The target is an SMI1/KNR4 family protein from Kroppenstedtia.

Target sequence: MNKINWKYDEGLVGEKAVKKTEELLNTRLPEDFKKIATENDCGVPHPGRYSFNDGVMVFGQLFSIDPKRDNNIVEVTRIGRSEHGMSDNIVAFADDPAGNFLCFDYSQLNNGYPAIIFWDHEIEGGDPETICSTFTELLNMFHEDVDEKK

Starting binder: MTEFERALQRFMEKHGLKPNYSFYRHMALFVNAGDKEMADEFVRYAFDRKPKFRPHEDDALELLKEFMQ

Predicted structure:
């Protein structure tokens, strides 16, 4: 795994808050995600670029795993489901700079881990795109800009 | 709300651009922290991905430069 510096995080999130998030979602979050998210809540990764579909994508910010914090996973997922046609099998855990969502897709499990998908909530009827099989795989895709002059 | 956030809001309204709360949050964070690299990267990415935003990318970068001296 590339070394990721999670910037601008809100600090540690306790186990009780995480269990409440899972209870409100009626879903267990992936263990690899919970490890990172509880230590780096609301964090912005650096490096946070990744290659997908012959383009370079930019990771935005983790949503909060604490249901008492603003912009948390529970609230964002509920809004996605109620207002943007997001399936009940999908949990939004982060955004990109354009306001699109990165989500877990529980209809696509790999050894019990949900796939990572890209969801443009502003495109009605658009199909989500599967990025990779696990959260850890996504983090391993992160890279620096390869332009060595800059 | 900071001076930059107000300026960004006016910019979006002037050009009829759809409200994007996540983008405002990100940009306020980076500008307040003086993180020029992240601010620049997010503007370029966000404005390049949406056709309605794309014509205004250069103006958005110029606005950013006014606040990140």
């Amino acid at each position: 795994m590339n070394k990721i510096n999670w910037k601008y995080d809100e600090g540690l999130v306790g186990e009780k808050a995480v269990k409440k998030t899972e209870e409100l979602l009626n879903t267990r979050l992936p263990e690899d995600f919970k490890k990172i998210a509880t230590e780096n809540d609301c964090g912005v990764p650096h490096p946070g670029r990744y290659s997908f579909n012959d383009g370079v994508m930019v990771f935005g910010q983790l949503f909060s795993i604490d249901p008492k914090r603003d912009n948390n996973i529970v609230e964002v997922t509920r809004i996605g489901r109620s207002e943007h046609g997001m399936s009940d099998n999908i949990v939004a855990f982060a955004d990109d700079p354009a306001g699109n969502f990165l989500c877990f897709d529980y209809s696509q499990l790999n050894n019990g881990y949900p796939a990572i998908i890209f969801w443009d909530h502003e495109i009605e009827g658009g199909d989500p795109e599967t990025i990779c099989s696990t959260f850890t795989e996504l983090l391993n895709m992160f890279h620096e800009d390869v332009d060595e002059k800059k | 709300m900071t001076e930059f956030e107000r300026a960004l809001q006016r910019f979006m309204e002037k050009h009829g651009l759809k409200p994007n709360y996540s983008f405002y949050r990100h940009m306020a964070l980076f500008v307040n922290a003086g993180d020029k690299e992240m601010a620049d990267e997010f503007v370029r990415y966000a404005f390049d991905r949406k056709p309605k935003f794309r014509p205004h990318e250069d103006d958005a970068l110029e606005l950013l430069k006014e606040f990140m001296q």

Every structure described here, like every gain, loss or tie, is computed rather than measured.

What happens with Ala46Glu, where the binder's alanine in helix 3 rests against the target's Pro97 and Ala98?

Prediction: The design ranks lower, so the starting binder remains the running best. Glu46 touches only Ala98, and binder Lys50 loses its hydrogen bond to that residue's backbone. A long, charged side chain probably suits this nonpolar spot poorly.

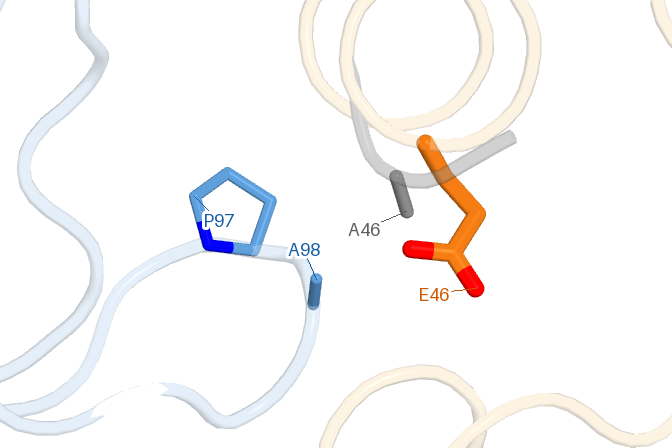
Ala46Glu, with the old side chain gray, the new one orange, and target Pro97 and Ala98 blue. These views use one predicted model apiece and draw its polar contacts as dashes; only those that persist from model to model count as bonds in the text.

What about Arg6Lys, at a helix 1 position with no lasting contact with the target?

Prediction: The rank is about the same, and the edit is dropped. Lysine also stays clear of the target and preserves the charge, which may explain the tie.

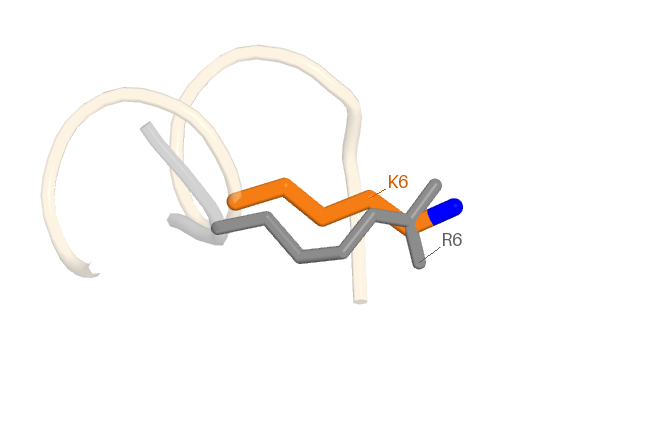
Arg6Lys, with no target residue near enough to draw.

Binder Arg25, in helix 2, leans on target Asn71. How does Arg25Leu fare?

Prediction: Predicted affinity holds roughly steady, and arginine stays. Leucine finds no regular partner, suggesting that the Asn71 contact contributes little.

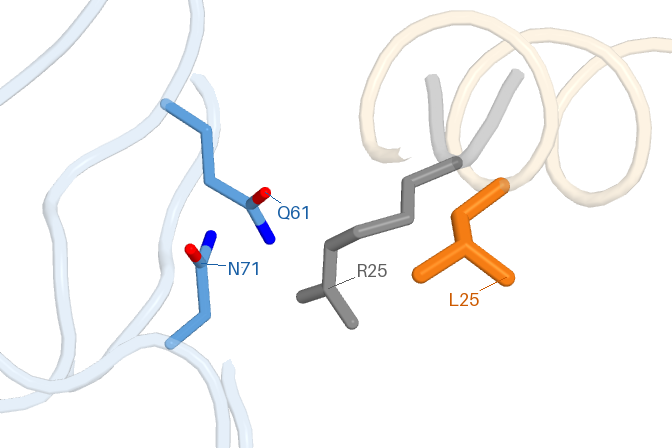
Arg25Leu near target Gln61 and Asn71.

Asp35, in a binder loop, forms a salt bridge with target Lys7 and both hydrogen-bonds to and lies against target Tyr8. What does Asp35Glu do?

Prediction: It roughly ties with the running best and is not kept. The longer acid retains the salt bridge and hydrogen bond, perhaps the essentials, though it no longer packs against Tyr8.

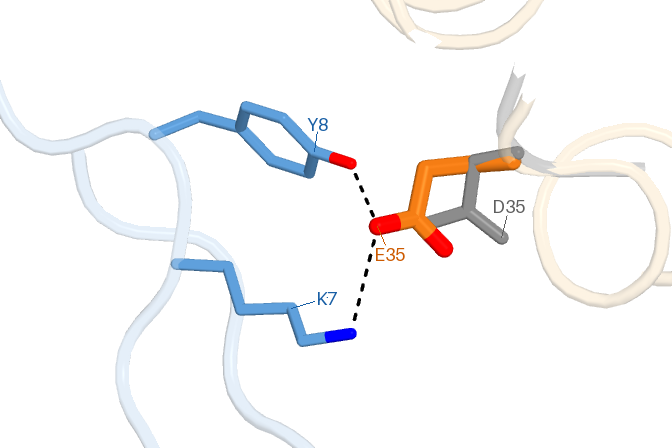
Asp35Glu beside target Lys7 and Tyr8.

Phe42, in the binder's helix 3, covers target Val58, Gly60 and Pro97. What follows from Phe42Leu?

Prediction: Predicted affinity falls, so phenylalanine stays. Leucine reaches only Pro97. Although hydrophobic, it seems to lack the breadth that lets a flat ring span this patch.

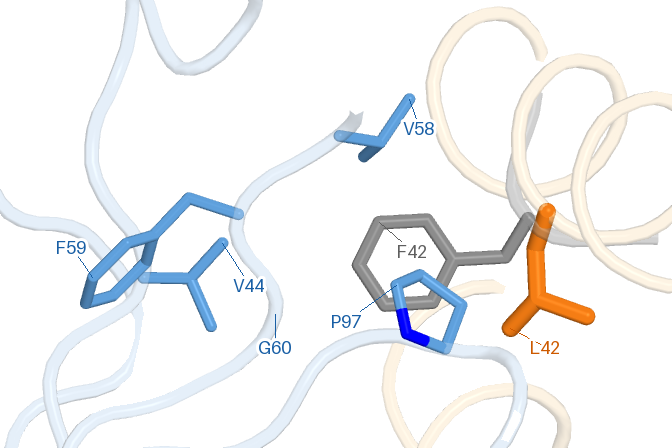
Phe42Leu among target Val44, Val58, Phe59, Gly60 and Pro97.

Suppose Glu41Ile and Ala46Val come together in helix 3. Binder Glu41 lies against target Arg49 and Val58, forming a salt bridge with the arginine, while Ala46 meets target Pro97 and Ala98. Where does the pair rank?

Prediction: It ranks higher and becomes the running best. Both new residues preserve the packing, though the salt bridge goes, and binder Glu37 and Met38 now reach target His46. Branched nonpolar side chains may fit these surfaces more snugly, but neither edit can be credited alone.

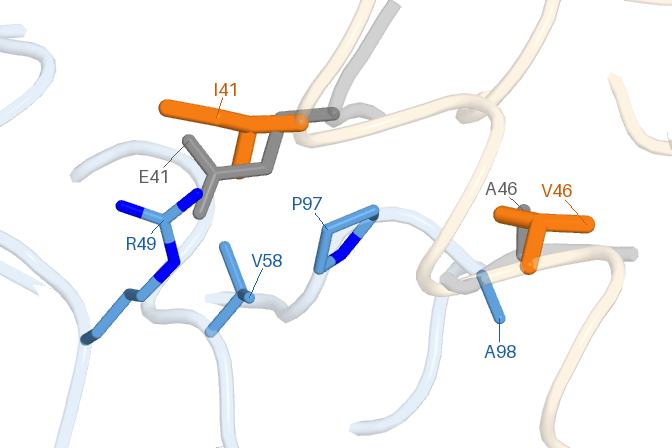
Glu41Ile and Ala46Val with target Arg49, Val58, Pro97 and Ala98.

In this new background, binder Asp35 still engages target Lys7 and Tyr8. How does Asp35Glu do here?

Prediction: This time it ranks lower, and aspartate stays. Glutamate makes the same local contacts, but binder Glu37 lets go of target His46. The extra length may disturb that neighbouring interaction, which the starting binder lacks.

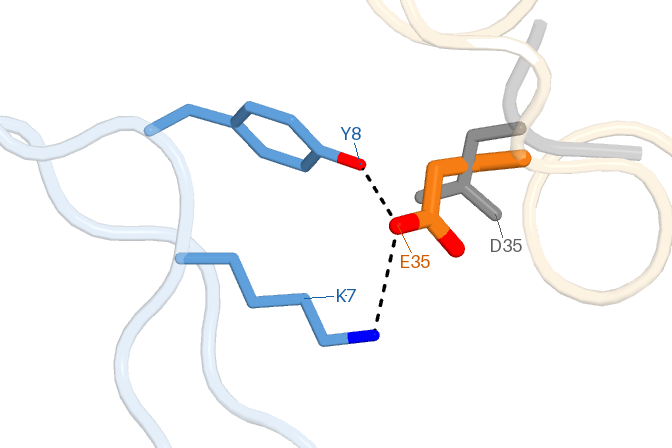
Asp35Glu in the new background, with target Lys7 and Tyr8.

In helix 2, binder His26 touches target Gln61 and hydrogen-bonds to Asp95, while binder Phe30 sits against target Tyr8 and Val44. What comes of His26Leu with Phe30Ala?

Prediction: The pair ranks far lower and is discarded. The binder cannot be placed reliably, so its new contacts are unknown. Losing a hydrogen-bonding side chain and a large ring together could be responsible, in shares this trial cannot separate.

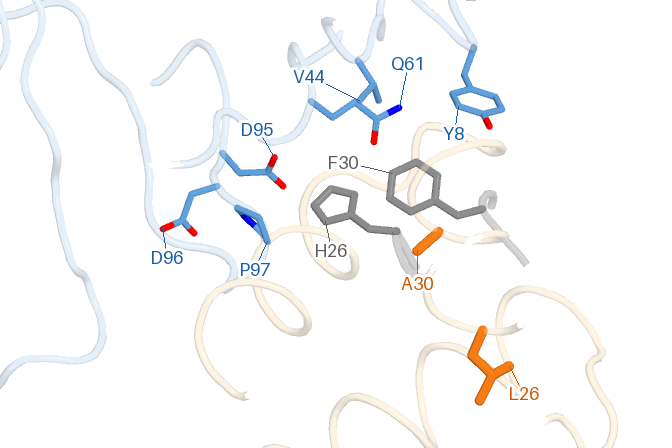
His26Leu and Phe30Ala overlaid on the earlier pose, near target Tyr8, Val44, Gln61 and Asp95.

And if His26Leu, at that same site by target Gln61 and Asp95, is paired with Arg10Glu, whose helix 1 arginine has no regular target partner?

Prediction: Predicted affinity falls sharply, and neither edit is kept. Again there is no trustworthy bound arrangement. The shared His26Leu is a suspect, but the charge reversal at position 10 may also contribute.

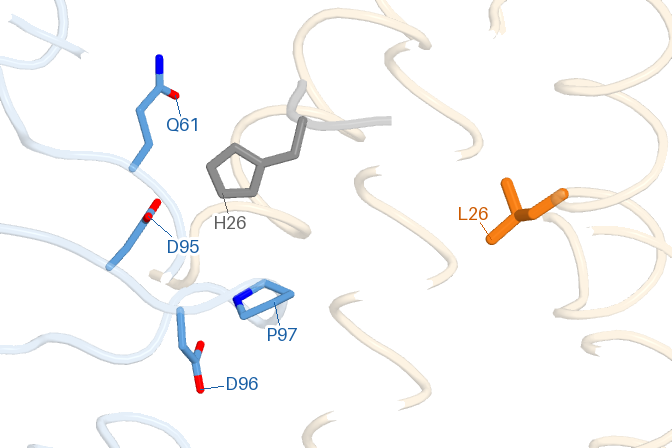
His26Leu overlaid on the earlier pose, with target Gln61, Asp95, Asp96 and Pro97.

Binder Arg25 now only grazes target Gln61 and Asn71. What is the effect of Arg25Lys?

Prediction: The rank hardly moves, and the running best stands. Lysine makes no persistent contact, and as with leucine, little seems to depend on this position so far.

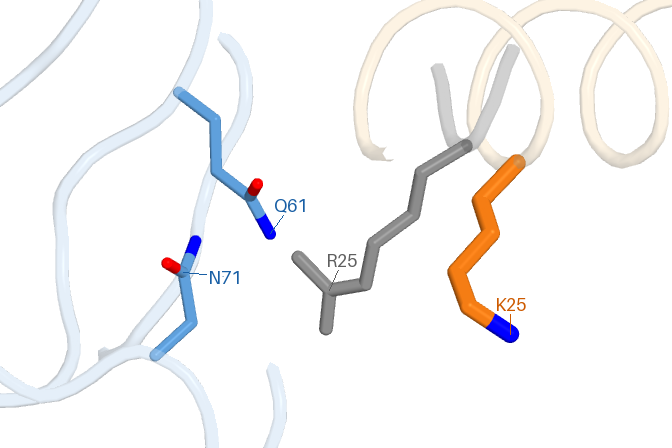
Arg25Lys near target Gln61 and Asn71.

With Ile41 and Val46 in place, binder Phe42 still spans target Val58, Gly60 and Pro97. How does Phe42Leu fare now?

Prediction: It is again predicted to impair binding and is set aside. Leucine holds only Pro97, and binder Glu37 and Met38 lose target His46. The repeated result points to a need for the ring's broad surface.

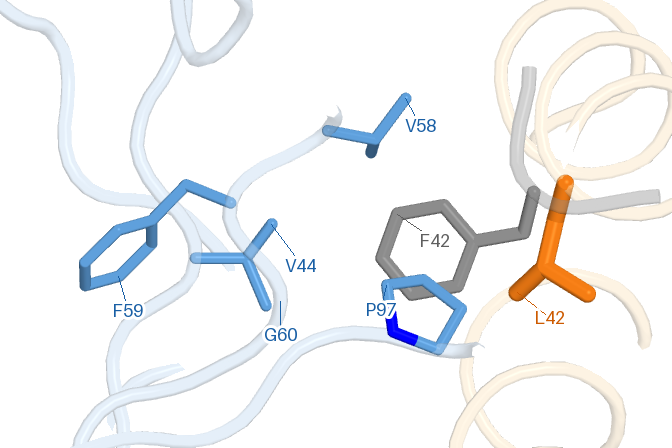
Phe42Leu in the later background, with target Val58, Gly60 and Pro97.

What if Asp35Leu replaces the loop acid that bonds with target Lys7 and Tyr8?

Prediction: The design ranks far lower and is dropped. No dependable complex emerges, but leucine's side chain can form neither a salt bridge nor a hydrogen bond. That plausibly explains why it costs more than glutamate does.

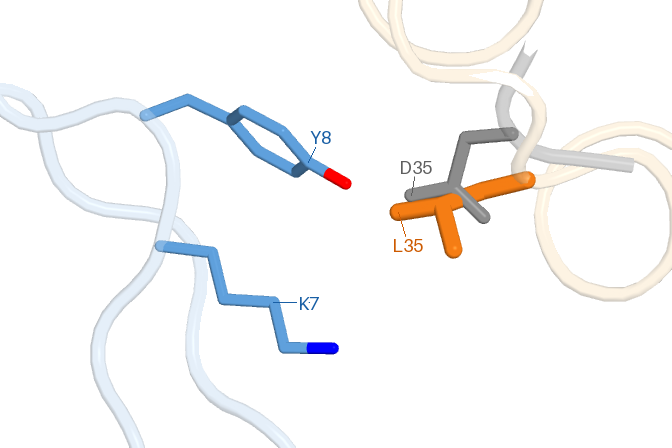
Asp35Leu with target Lys7 and Tyr8.

Binder Glu37 and Met38, in helix 3, both touch target His46, and the glutamate also hydrogen-bonds to it. What do Glu37Ile and Met38Ile do together?

Prediction: They are predicted to impair binding severely, and both are rejected. The binder's placement is too uncertain to read contacts. Stiff, branched isoleucines may fail to reach His46 or may strain the helix, and either edit could be the cause.

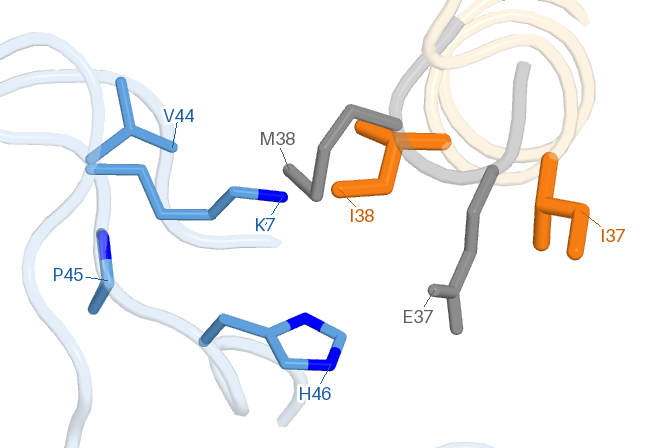
Glu37Ile and Met38Ile with target Lys7, Val44, Pro45 and His46.

Ala33, in the binder's helix 2, sits against target Tyr8. What does Ala33Glu bring?

Prediction: There is no appreciable change in rank, so alanine stays. Glutamate still touches Tyr8, perhaps with its charge turned toward water.

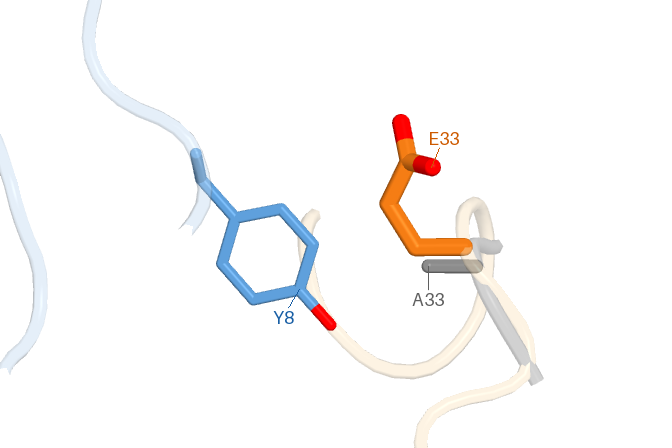
Ala33Glu beside target Tyr8.

Binder Asp48, in helix 3, has no sustained contact with the target. How does Asp48Arg turn out?

Prediction: Predicted affinity rises, and the edit joins the running best. Arginine has no sustained partner either, so the contacts do not explain the gain.

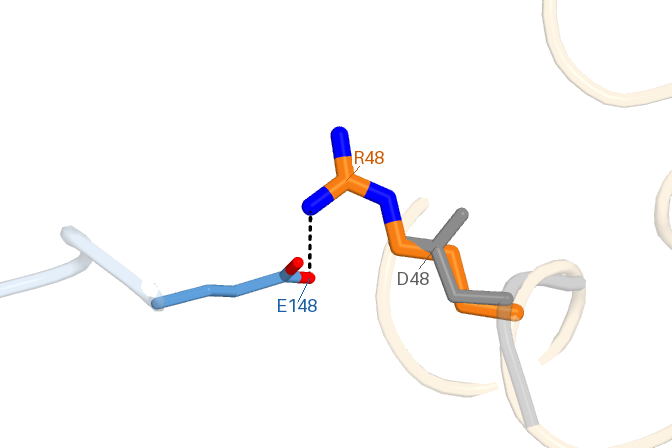
Asp48Arg with target Glu148.

Ser22, in the binder's helix 2, brushes target Asp95, Asp96, Pro97 and Gly99. What about Ser22Ala?

Prediction: The edit is predicted to improve binding and is carried forward. Alanine lightly touches Asp95, Pro97 and Gly99, while binder Arg25 gains a salt bridge to target Asp95 and binder His26 settles against Pro97. Removing the hydroxyl may let these neighbours fit the target more closely.

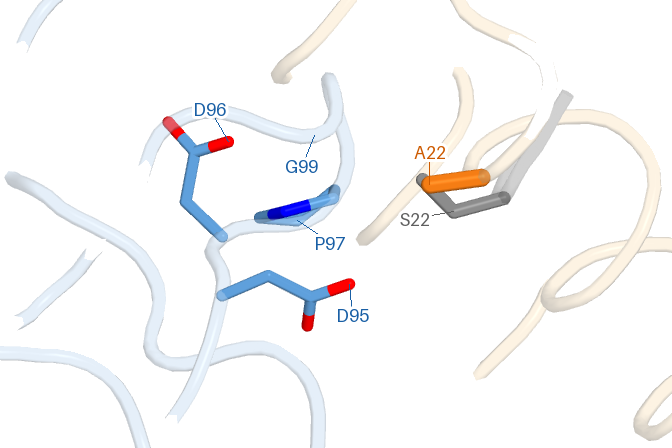
Ser22Ala facing target Asp95, Asp96, Pro97 and Gly99.

What happens when Phe42His puts a different ring where phenylalanine covers target Val58, Gly60 and Pro97?

Prediction: The variant ranks lower, leaving the running best in place. Like leucine, histidine retains only Pro97. A smaller, more polar ring apparently cannot cover the patch either.

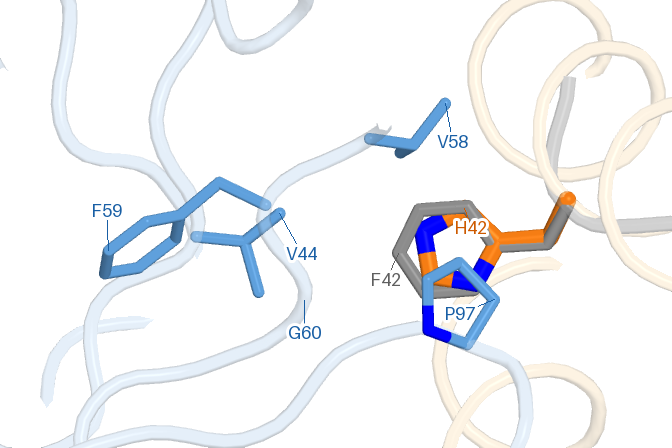
Phe42His among target Val44, Val58, Phe59, Gly60 and Pro97.

Binder His26 now lies against target Gln61 and Pro97 and hydrogen-bonds to Asp95. What does His26Leu do by itself?

Prediction: Predicted affinity falls, and histidine stays. Leucine keeps only Gln61, so the lost hydrogen bond and packing are likely causes. The fall is milder than in the paired trials, though the background has also changed.

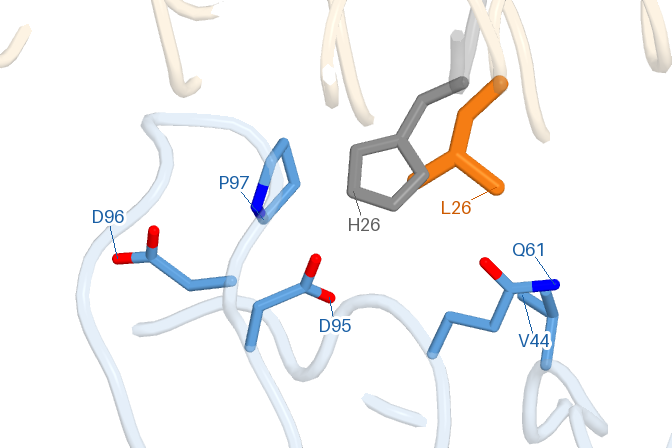
His26Leu with target Val44, Gln61, Asp95, Asp96 and Pro97.

The best design overall carries Ser22Ala, Glu41Ile, Ala46Val and Asp48Arg. It ranks far higher than the start, and its interface is predicted with confidence.

Final binder: MTEFERALQRFMEKHGLKPNYAFYRHMALFVNAGDKEMADIFVRYVFRRKPKFRPHEDDALELLKEFMQ

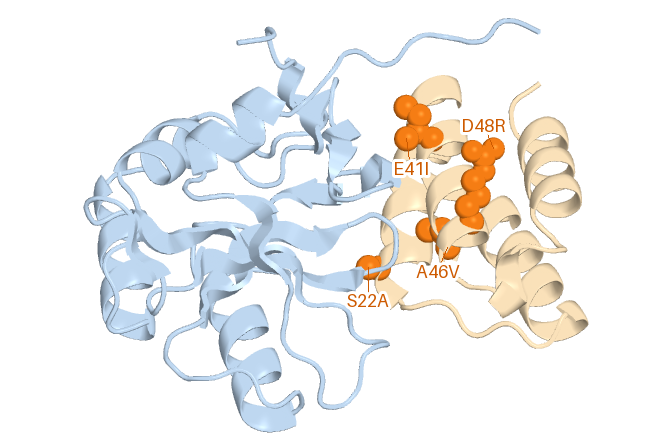
The final complex, with the target pale blue, the binder pale orange and the changed side chains as orange spheres.

So what does this target want from a binder? The predictions favor a broad nonpolar ring, Phe42, over target Val58, Gly60 and Pro97, flanked by the hydrophobic Ile41 and Val46, which gain as a pair. Binder Tyr45 shares this surface, and Leu29 and Phe30 meet target Tyr8, though none of these is tested alone.

Around that core, they favor matched polar partners: binder Asp35 for target Lys7 and Tyr8, binder His26 for target Asp95, and binder Glu37, alongside Met38, for target His46. They also prefer a small alanine at binder position 22 and, for unclear reasons, arginine at 48. They argue against leucine or histidine at 42, glutamate at 46, leucine at 26 or 35, a longer acid at 35, and isoleucines together at 37 and 38.